User: Here is the target, a DUF2857 domain-containing protein from Vibrio: MIQSRDVLASELCHVVVAKLAYLAGTGQGEMLKTVGVSDKQIIQLNKLSLNEINQLVAKNQIDVRGFVNSVLDELNDDVPEQYKTYLEYGANNKMMFRYFNVQAAQCSSWRSSLTIEPPFRARSIAHKKHSAVCKALQAEGPYQQISAEALLKIAKTYQVSLCALWKELEEWNKYDQ
And here is the starting design, a 67-residue minibinder: MSELEEILIRLRHIMNDLKMEIERLKKAGDPGSKYAIEVLRDIYREVEEVFRRYYKEYRRRREEESQ

A model of the two together, with the target as the first chain:
Amino acid sequence: MIQSRDVLASELCHVVVAKLAYLAGTGQGEMLKTVGVSDKQIIQLNKLSLNEINQLVAKNQIDVRGFVNSVLDELNDDVPEQYKTYLEYGANNKMMFRYFNVQAAQCSSWRSSLTIEPPFRARSIAHKKHSAVCKALQAEGPYQQISAEALLKIAKTYQVSLCALWKELEEWNKYDQ
Amino acid sequence: MSELEEILIRLRHIMNDLKMEIERLKKAGDPGSKYAIEVLRDIYREVEEVFRRYYKEYRRRREEESQ
Repeated sequence: MIQSRDVLASELCHVVVAKLAYLAGTGQGEMLKTVGVSDKQIIQLNKLSLNEINQLVAKNQIDVRGFVNSVLDELNDDVPEQYKTYLEYGANNKMMFRYFNVQAAQCSSWRSSLTIEPPFRARSIAHKKHSAVCKALQAEGPYQQISAEALLKIAKTYQVSLCALWKELEEWNKYDQ
Repeated sequence: MSELEEILIRLRHIMNDLKMEIERLKKAGDPGSKYAIEVLRDIYREVEEVFRRYYKEYRRRREEESQ
């Protein structure tokens, strides 16, 4: 990167430190306390000279990538479209890890963003659908080799959750030696 | 192979029904259901043993076909 992240990190650090000093110096120290700044620290901020601010900025690095990622995750739209449909159809953590190498914490974050509605939370296949779904699963070949896309197609066709399909596959896998 | 798959699917359906009925009786909590739950568990184990035998044969045939 010819645009150094150190340059951006220094600029952001300067803005943050300057803002903290401004708040301390204009009687807004109570705002600083809400984010954990102590009375002692407010006094120190109020005493900072420009040279001291520049020295603090030179010695300190803000994790720009971590901060931006945290903020953008909060604004959502971080759910890649390719995974959104699977989560909406009730893919559980094991399925997301198996097919997409997505960790459980990421799945939880993405599910919070998506506000998934109840019929795709079902953990079992409805009785009247069970035989037809099992036939559809068998038609895809060995259970260990079924693709995520095939599972999604079956989930859509029979209106069953991916979690329910995954649990049925787990039942069959119990008997693999 | 098709007949073996049909047998497995039907056994799996029976096992699923037994498990669902056992869970229903456990949630109801009626003291009179205790014997019924034990009988259903015994039946489940018997069906499961038959399923294991057919599934083992199914796996063997599937492996032979992929060679």
Where do they meet?

Expert: Two binder helices lie against a mostly helical site. Binder L8, I9, R12, F51 and Y55 surround target W172, while E48 and R52 meet target Y175. Below, residues numbered above 100 are the target's, and all substitutions are the binder's. Every structure and outcome here is computed, not measured.

User: E48 hydrogen-bonds to Y175, F51 and Y55 lie against W172 and Y175, and Y55 hydrogen-bonds to D176. With E48→K + F51→Y + Y55→F, is the binder predicted to become less sticky?

Expert: Yes, far less, and no reliable pose emerges. Reversing a charge and moving a hydroxyl may disturb the fit around Y175, but no single substitution can be blamed.

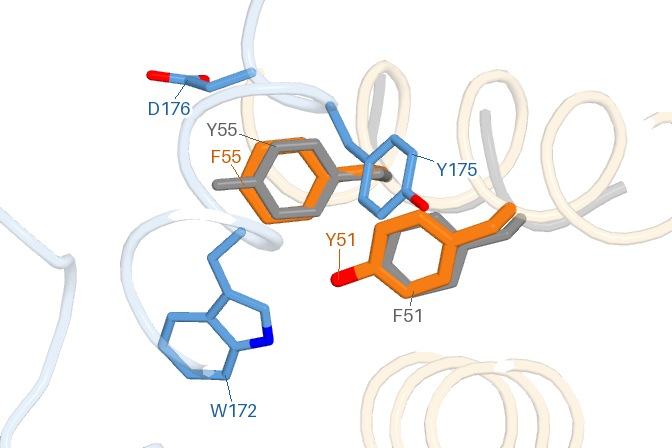
Y55→F and F51→Y beside W172, Y175 and D176, with old side chains gray, new ones orange and target residues blue. Dashes in these pictures mark polar contacts in a single prediction; the text counts only contacts that most of the models share.

User: E5 grazes Q138, and H13 touches H127 and hydrogen-bonds to H130. Imagine E5→Q + H13→G + Y55→F. How would predicted affinity compare?

Expert: It is higher, making this the incumbent, the best design so far. Q5 hydrogen-bonds to Q138, and F55 keeps its packing without the hydroxyl. G13 hardly reaches H130, but N16 now hydrogen-bonds to H130 and E168, and E6 pairs with K135. These new polar contacts may outweigh those lost.

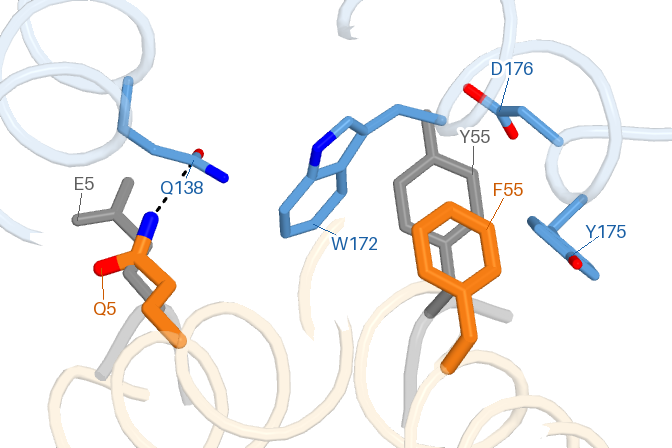
Y55→F and E5→Q with Q138, W172, Y175 and D176.

User: M20 brushes S124, E48 bonds to Y175, and F55 rests on W172, Y175 and D176. How does M20→I + E48→A + F55→Y rank against the incumbent in predicted binding?

Expert: Below it. I20 settles against S124 and Y55 regains its bond to D176, but A48 scarcely reaches Y175, and N16 trades its partners for the I125 backbone. Losing glutamate's hold on Y175 is a plausible cost.

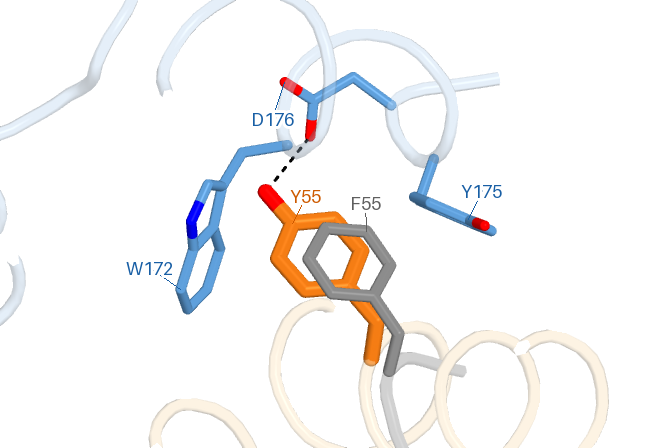
F55→Y beside W172, Y175 and D176.

User: R12 pairs with E168 and lies along E171 and W172, R59 bonds to the Q177 backbone, and R62 pairs with D176. Does R12→S + R59→E + R62→E make the modelled binder less sticky?

Expert: Yes, much less, with no dependable placement. Serine cannot span R12's contacts, and the glutamates probably face repulsion from D176.

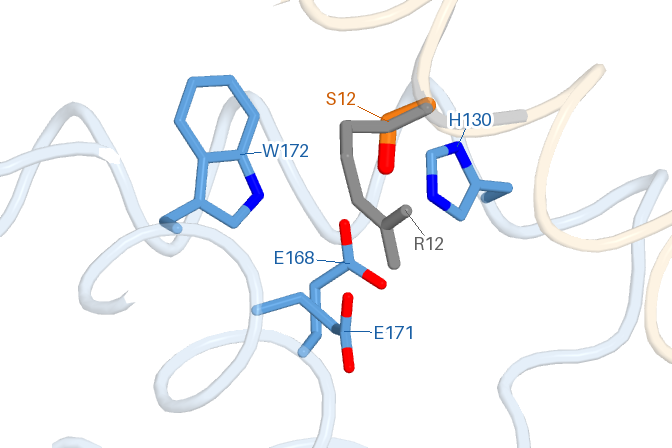
R12→S near E168, E171 and W172, overlaid on the incumbent's pose.

User: D17 touches H127, and F51 sits against W172 and Y175. Imagine R12→F + D17→H + F51→I, which also replaces the arginine paired with E168. What affinity is expected?

Expert: Lower than the incumbent's. F12 lies against E171, W172 and Y175 but cannot form a salt bridge. I51 loses W172, H17 only skims H127, and N16 loses its bonds to H130 and E168. E48 gains a salt bridge with K174, apparently too little compensation.

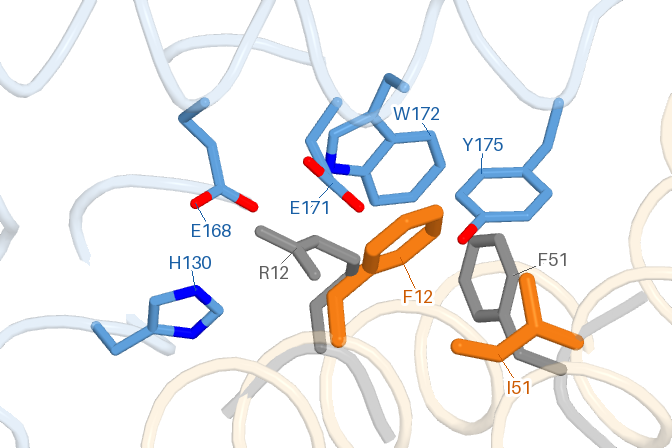
R12→F and F51→I with E168, E171, W172 and Y175.

User: L8 and F55 both contact W172, and N16 bonds to H130 and E168. Where do the predictions rank L8→E + N16→R + F55→I?

Expert: Far below the incumbent, without a trustworthy pose. A charge and a lost ring probably spoil the nonpolar cover over W172, and arginine may crowd N16's space.

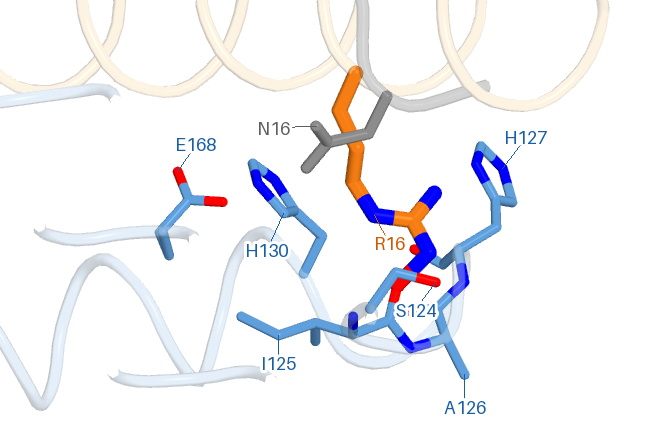
N16→R near I125, H127, H130 and E168.

User: R12 pairs with E168, E48 bonds to Y175, and F55 covers W172 and Y175. Is R12→M + E48→R + F55→S predicted to be less sticky?

Expert: Yes, by a wide margin, and its placement is uncertain. Methionine lacks the charge for E168, serine offers little packing surface, and R48 may repel nearby K174.

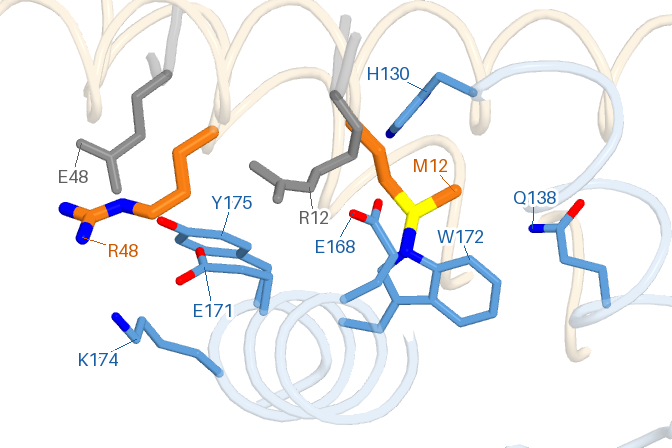
R12→M and E48→R with E168, W172, K174 and Y175.

User: D17 contacts H127, while E48 and R52 both meet Y175. Imagine D17→G + E48→K + R52→Y. How would computed affinity compare?

Expert: It is much lower, with no convincing pose. A positive charge at 48 again accompanies a steep drop, though glycine could also destabilize the first helix.

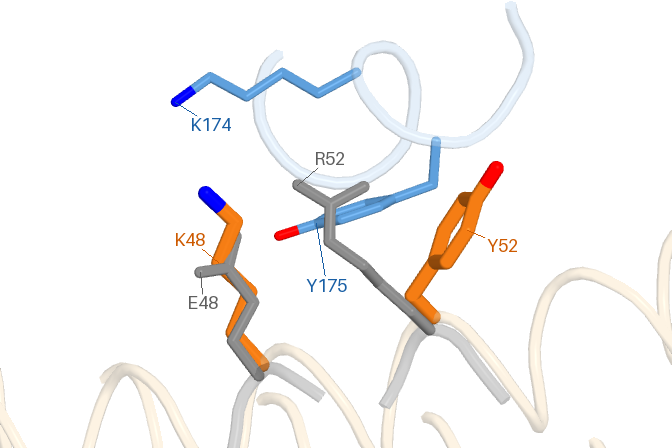
E48→K and R52→Y beside K174 and Y175.

User: R12 reaches E168, E171 and W172, D17 meets H127, and F51 meets W172 and Y175. How does R12→E + D17→S + F51→L rank in predicted binding?

Expert: Far below the incumbent, with no settled pose. Glutamate would face acidic E168 and E171, making repulsion a likely contributor.

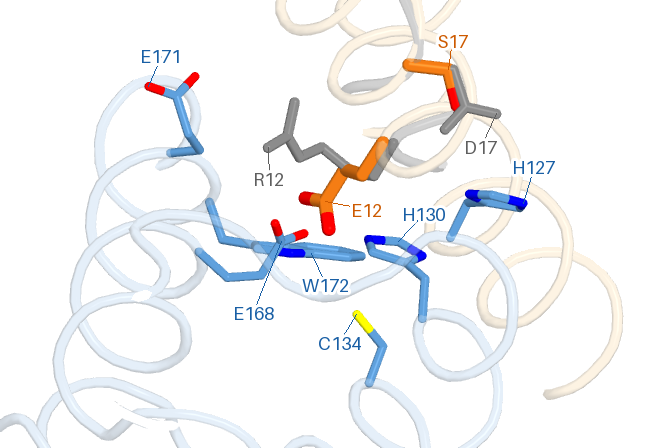
R12→E and D17→S near H127, E168, E171 and W172, overlaid on the incumbent's pose.

User: M20 brushes S124, R52 leans on Y175, and R59 bonds to the Q177 backbone. Is M20→N + R52→Q + R59→K expected to be less sticky?

Expert: No, about equally sticky, and the incumbent stays. N20 makes no lasting contact, Q52 still leans on Y175, and K59 touches D176 and bonds to the Y175 backbone. Long polar side chains seem able to stand in at 52 and 59.

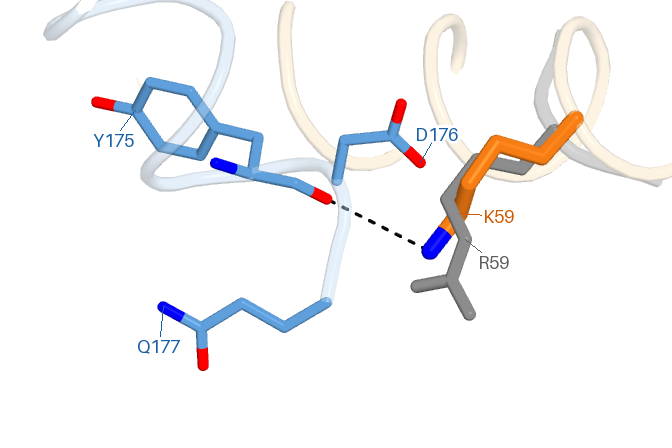
R59→K with Y175, D176 and Q177.

User: M15 grazes Y175, R59 bonds to the Q177 backbone, and R62 pairs with D176. Imagine M15→K + R59→I + R62→K. What happens to predicted affinity?

Expert: It falls sharply. K15 hydrogen-bonds to Y175, but I59 and K62 disengage, and Q5 and N16 lose their hydrogen bonds. Isoleucine has no side-chain donor and lysine is shorter than arginine, which may release the target's tail.

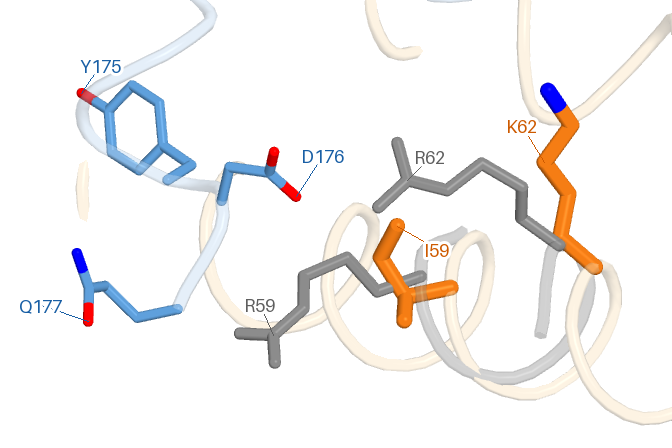
R59→I and R62→K near Y175, D176 and Q177.

User: L8 contacts W172, N16 bonds to H130 and E168, and R62 pairs with D176. Where is L8→E + N16→F + R62→K predicted to rank?

Expert: Far below the incumbent, and it cannot be placed reliably. Both variants with E8 also enlarge residue 16, so charge beside W172 and crowding near H130 remain inseparable explanations.

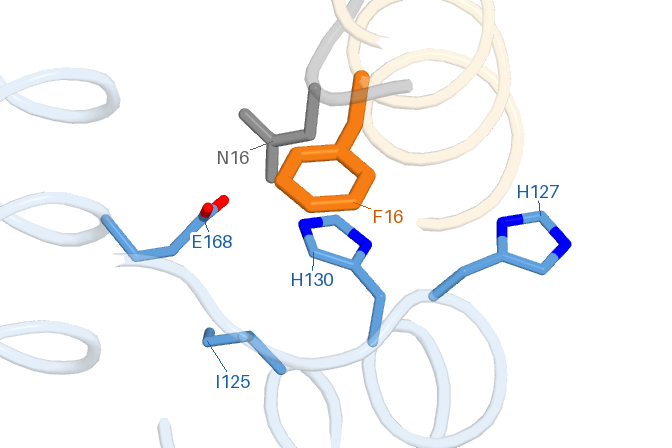
N16→F near I125, H127, H130 and E168.

User: S2, L18 and V39 have no persistent target contacts. Does S2→T + L18→A + V39→I make the modelled binder less sticky?

Expert: No, it becomes stickier and is the new incumbent. The new residues also stay off the target, and N16 loses its bonds to H130 and E168, so those appear dispensable. The contacts don't explain this gain.

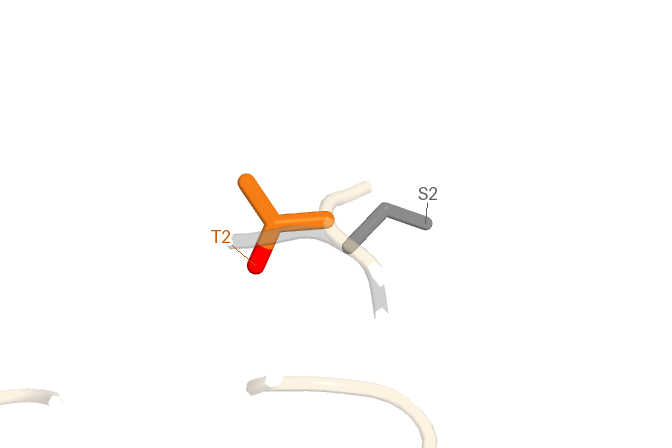
S2→T, with no target residue close enough to draw.

User: I9 nestles among S131, C134, K135 and W172, E48 bonds to Y175, and R59 meets D176 and Q177. Imagine I9→H + E48→W + R59→K. How would predicted affinity compare?

Expert: It is far lower, with no credible pose. K59 was tolerated earlier, so suspicion falls on the polar ring in I9's niche or the bulky one replacing E48.

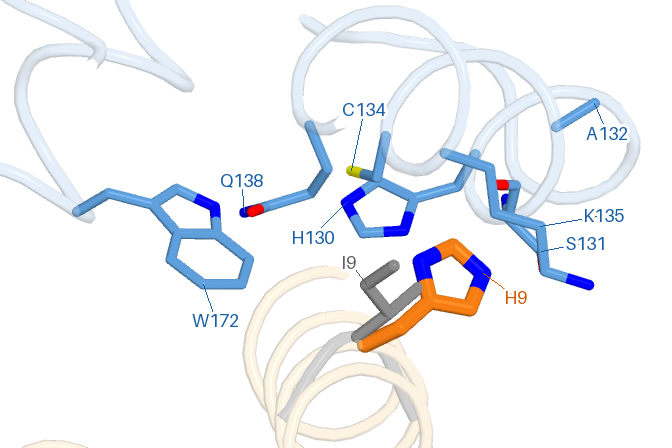
I9→H among S131, C134, K135 and W172, overlaid on the incumbent's pose.

User: K19 and E23 make no steady contact, and M20 skims S124 and I125. How does K19→E + M20→I + E23→N rank in predicted binding?

Expert: Above the incumbent, which it replaces. E19 forms a salt bridge with K167, I20 rests on S124, and N23 stays clear. Complementing the lysine probably helps, though the substitutions are not isolated and I20 also appeared in a weaker variant.

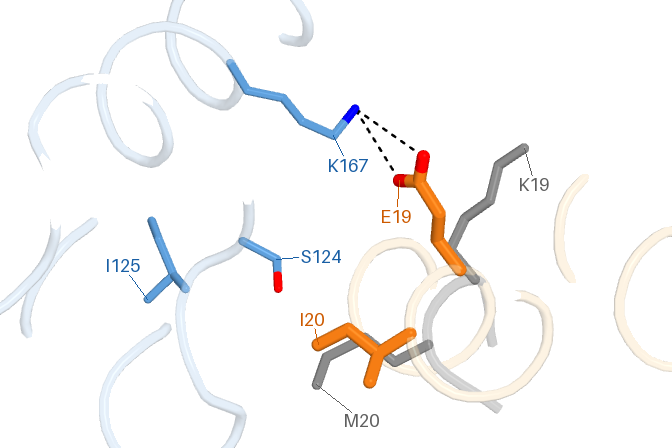
M20→I and K19→E with S124, I125 and K167.

User: I9 fills its niche beside W172, I20 rests on S124, and F51 meets W172 and Y175. Is I9→V + I20→A + F51→Y predicted to be less sticky?

Expert: Yes, far less. V9 loses K135 and W172, A20 hardly reaches S124, and Y51 keeps only Y175. R12 also leaves W172, and Q5 loses its bond to Q138. Although Y58 now touches W172, losing the original packing there is the likeliest cause.

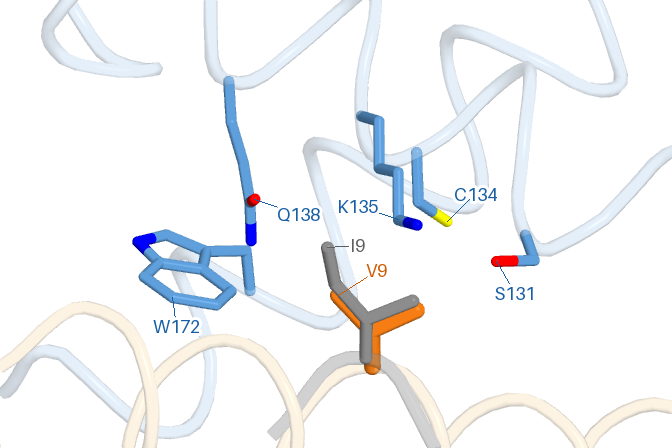
I9→V among S131, C134, K135 and W172.

User: Which design comes out best overall?

Expert: The one carrying E5→Q + H13→G + Y55→F, then S2→T + L18→A + V39→I, then K19→E + M20→I + E23→N. It is predicted to bind far better than the start, with a confidently modelled interface.

Its sequence is: MTELQEILIRLRGIMNDAEIEINRLKKAGDPGSKYAIEILRDIYREVEEVFRRYFKEYRRRREEESQ

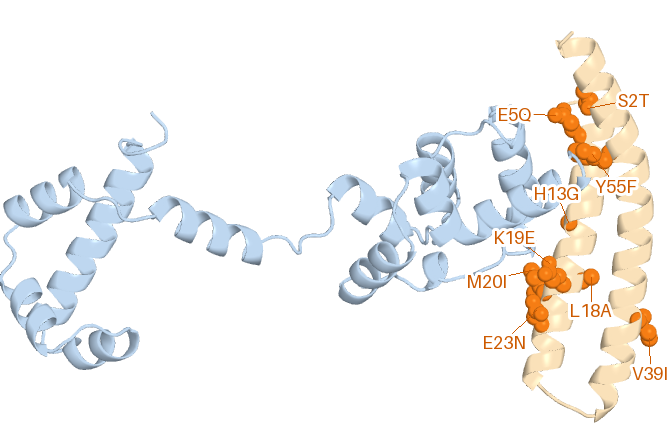
The final complex, with the target pale blue, the binder pale orange and side chains that differ from the start as orange spheres.

User: What does this target want from a binder?

Expert: The predictions favor close nonpolar packing around W172, from leucine at 8, isoleucine at 9 and phenylalanines at 51 and 55, both of which also meet Y175. Around that core they favor complementary charges: R12 for E168, R62 for D176, E6 for K135 and E19 for K167. E48 hydrogen-bonds to Y175, Q5 to Q138, D17 to H127 and N16 to the I125 backbone. Positions 20, 52 and 59 look more forgiving.

They disfavor shrinking the core side chains or making them more polar, replacing R12 or E48, enlarging residue 16, and placing acids near E168 or D176. Because substitutions always came in groups, each preference is an inference.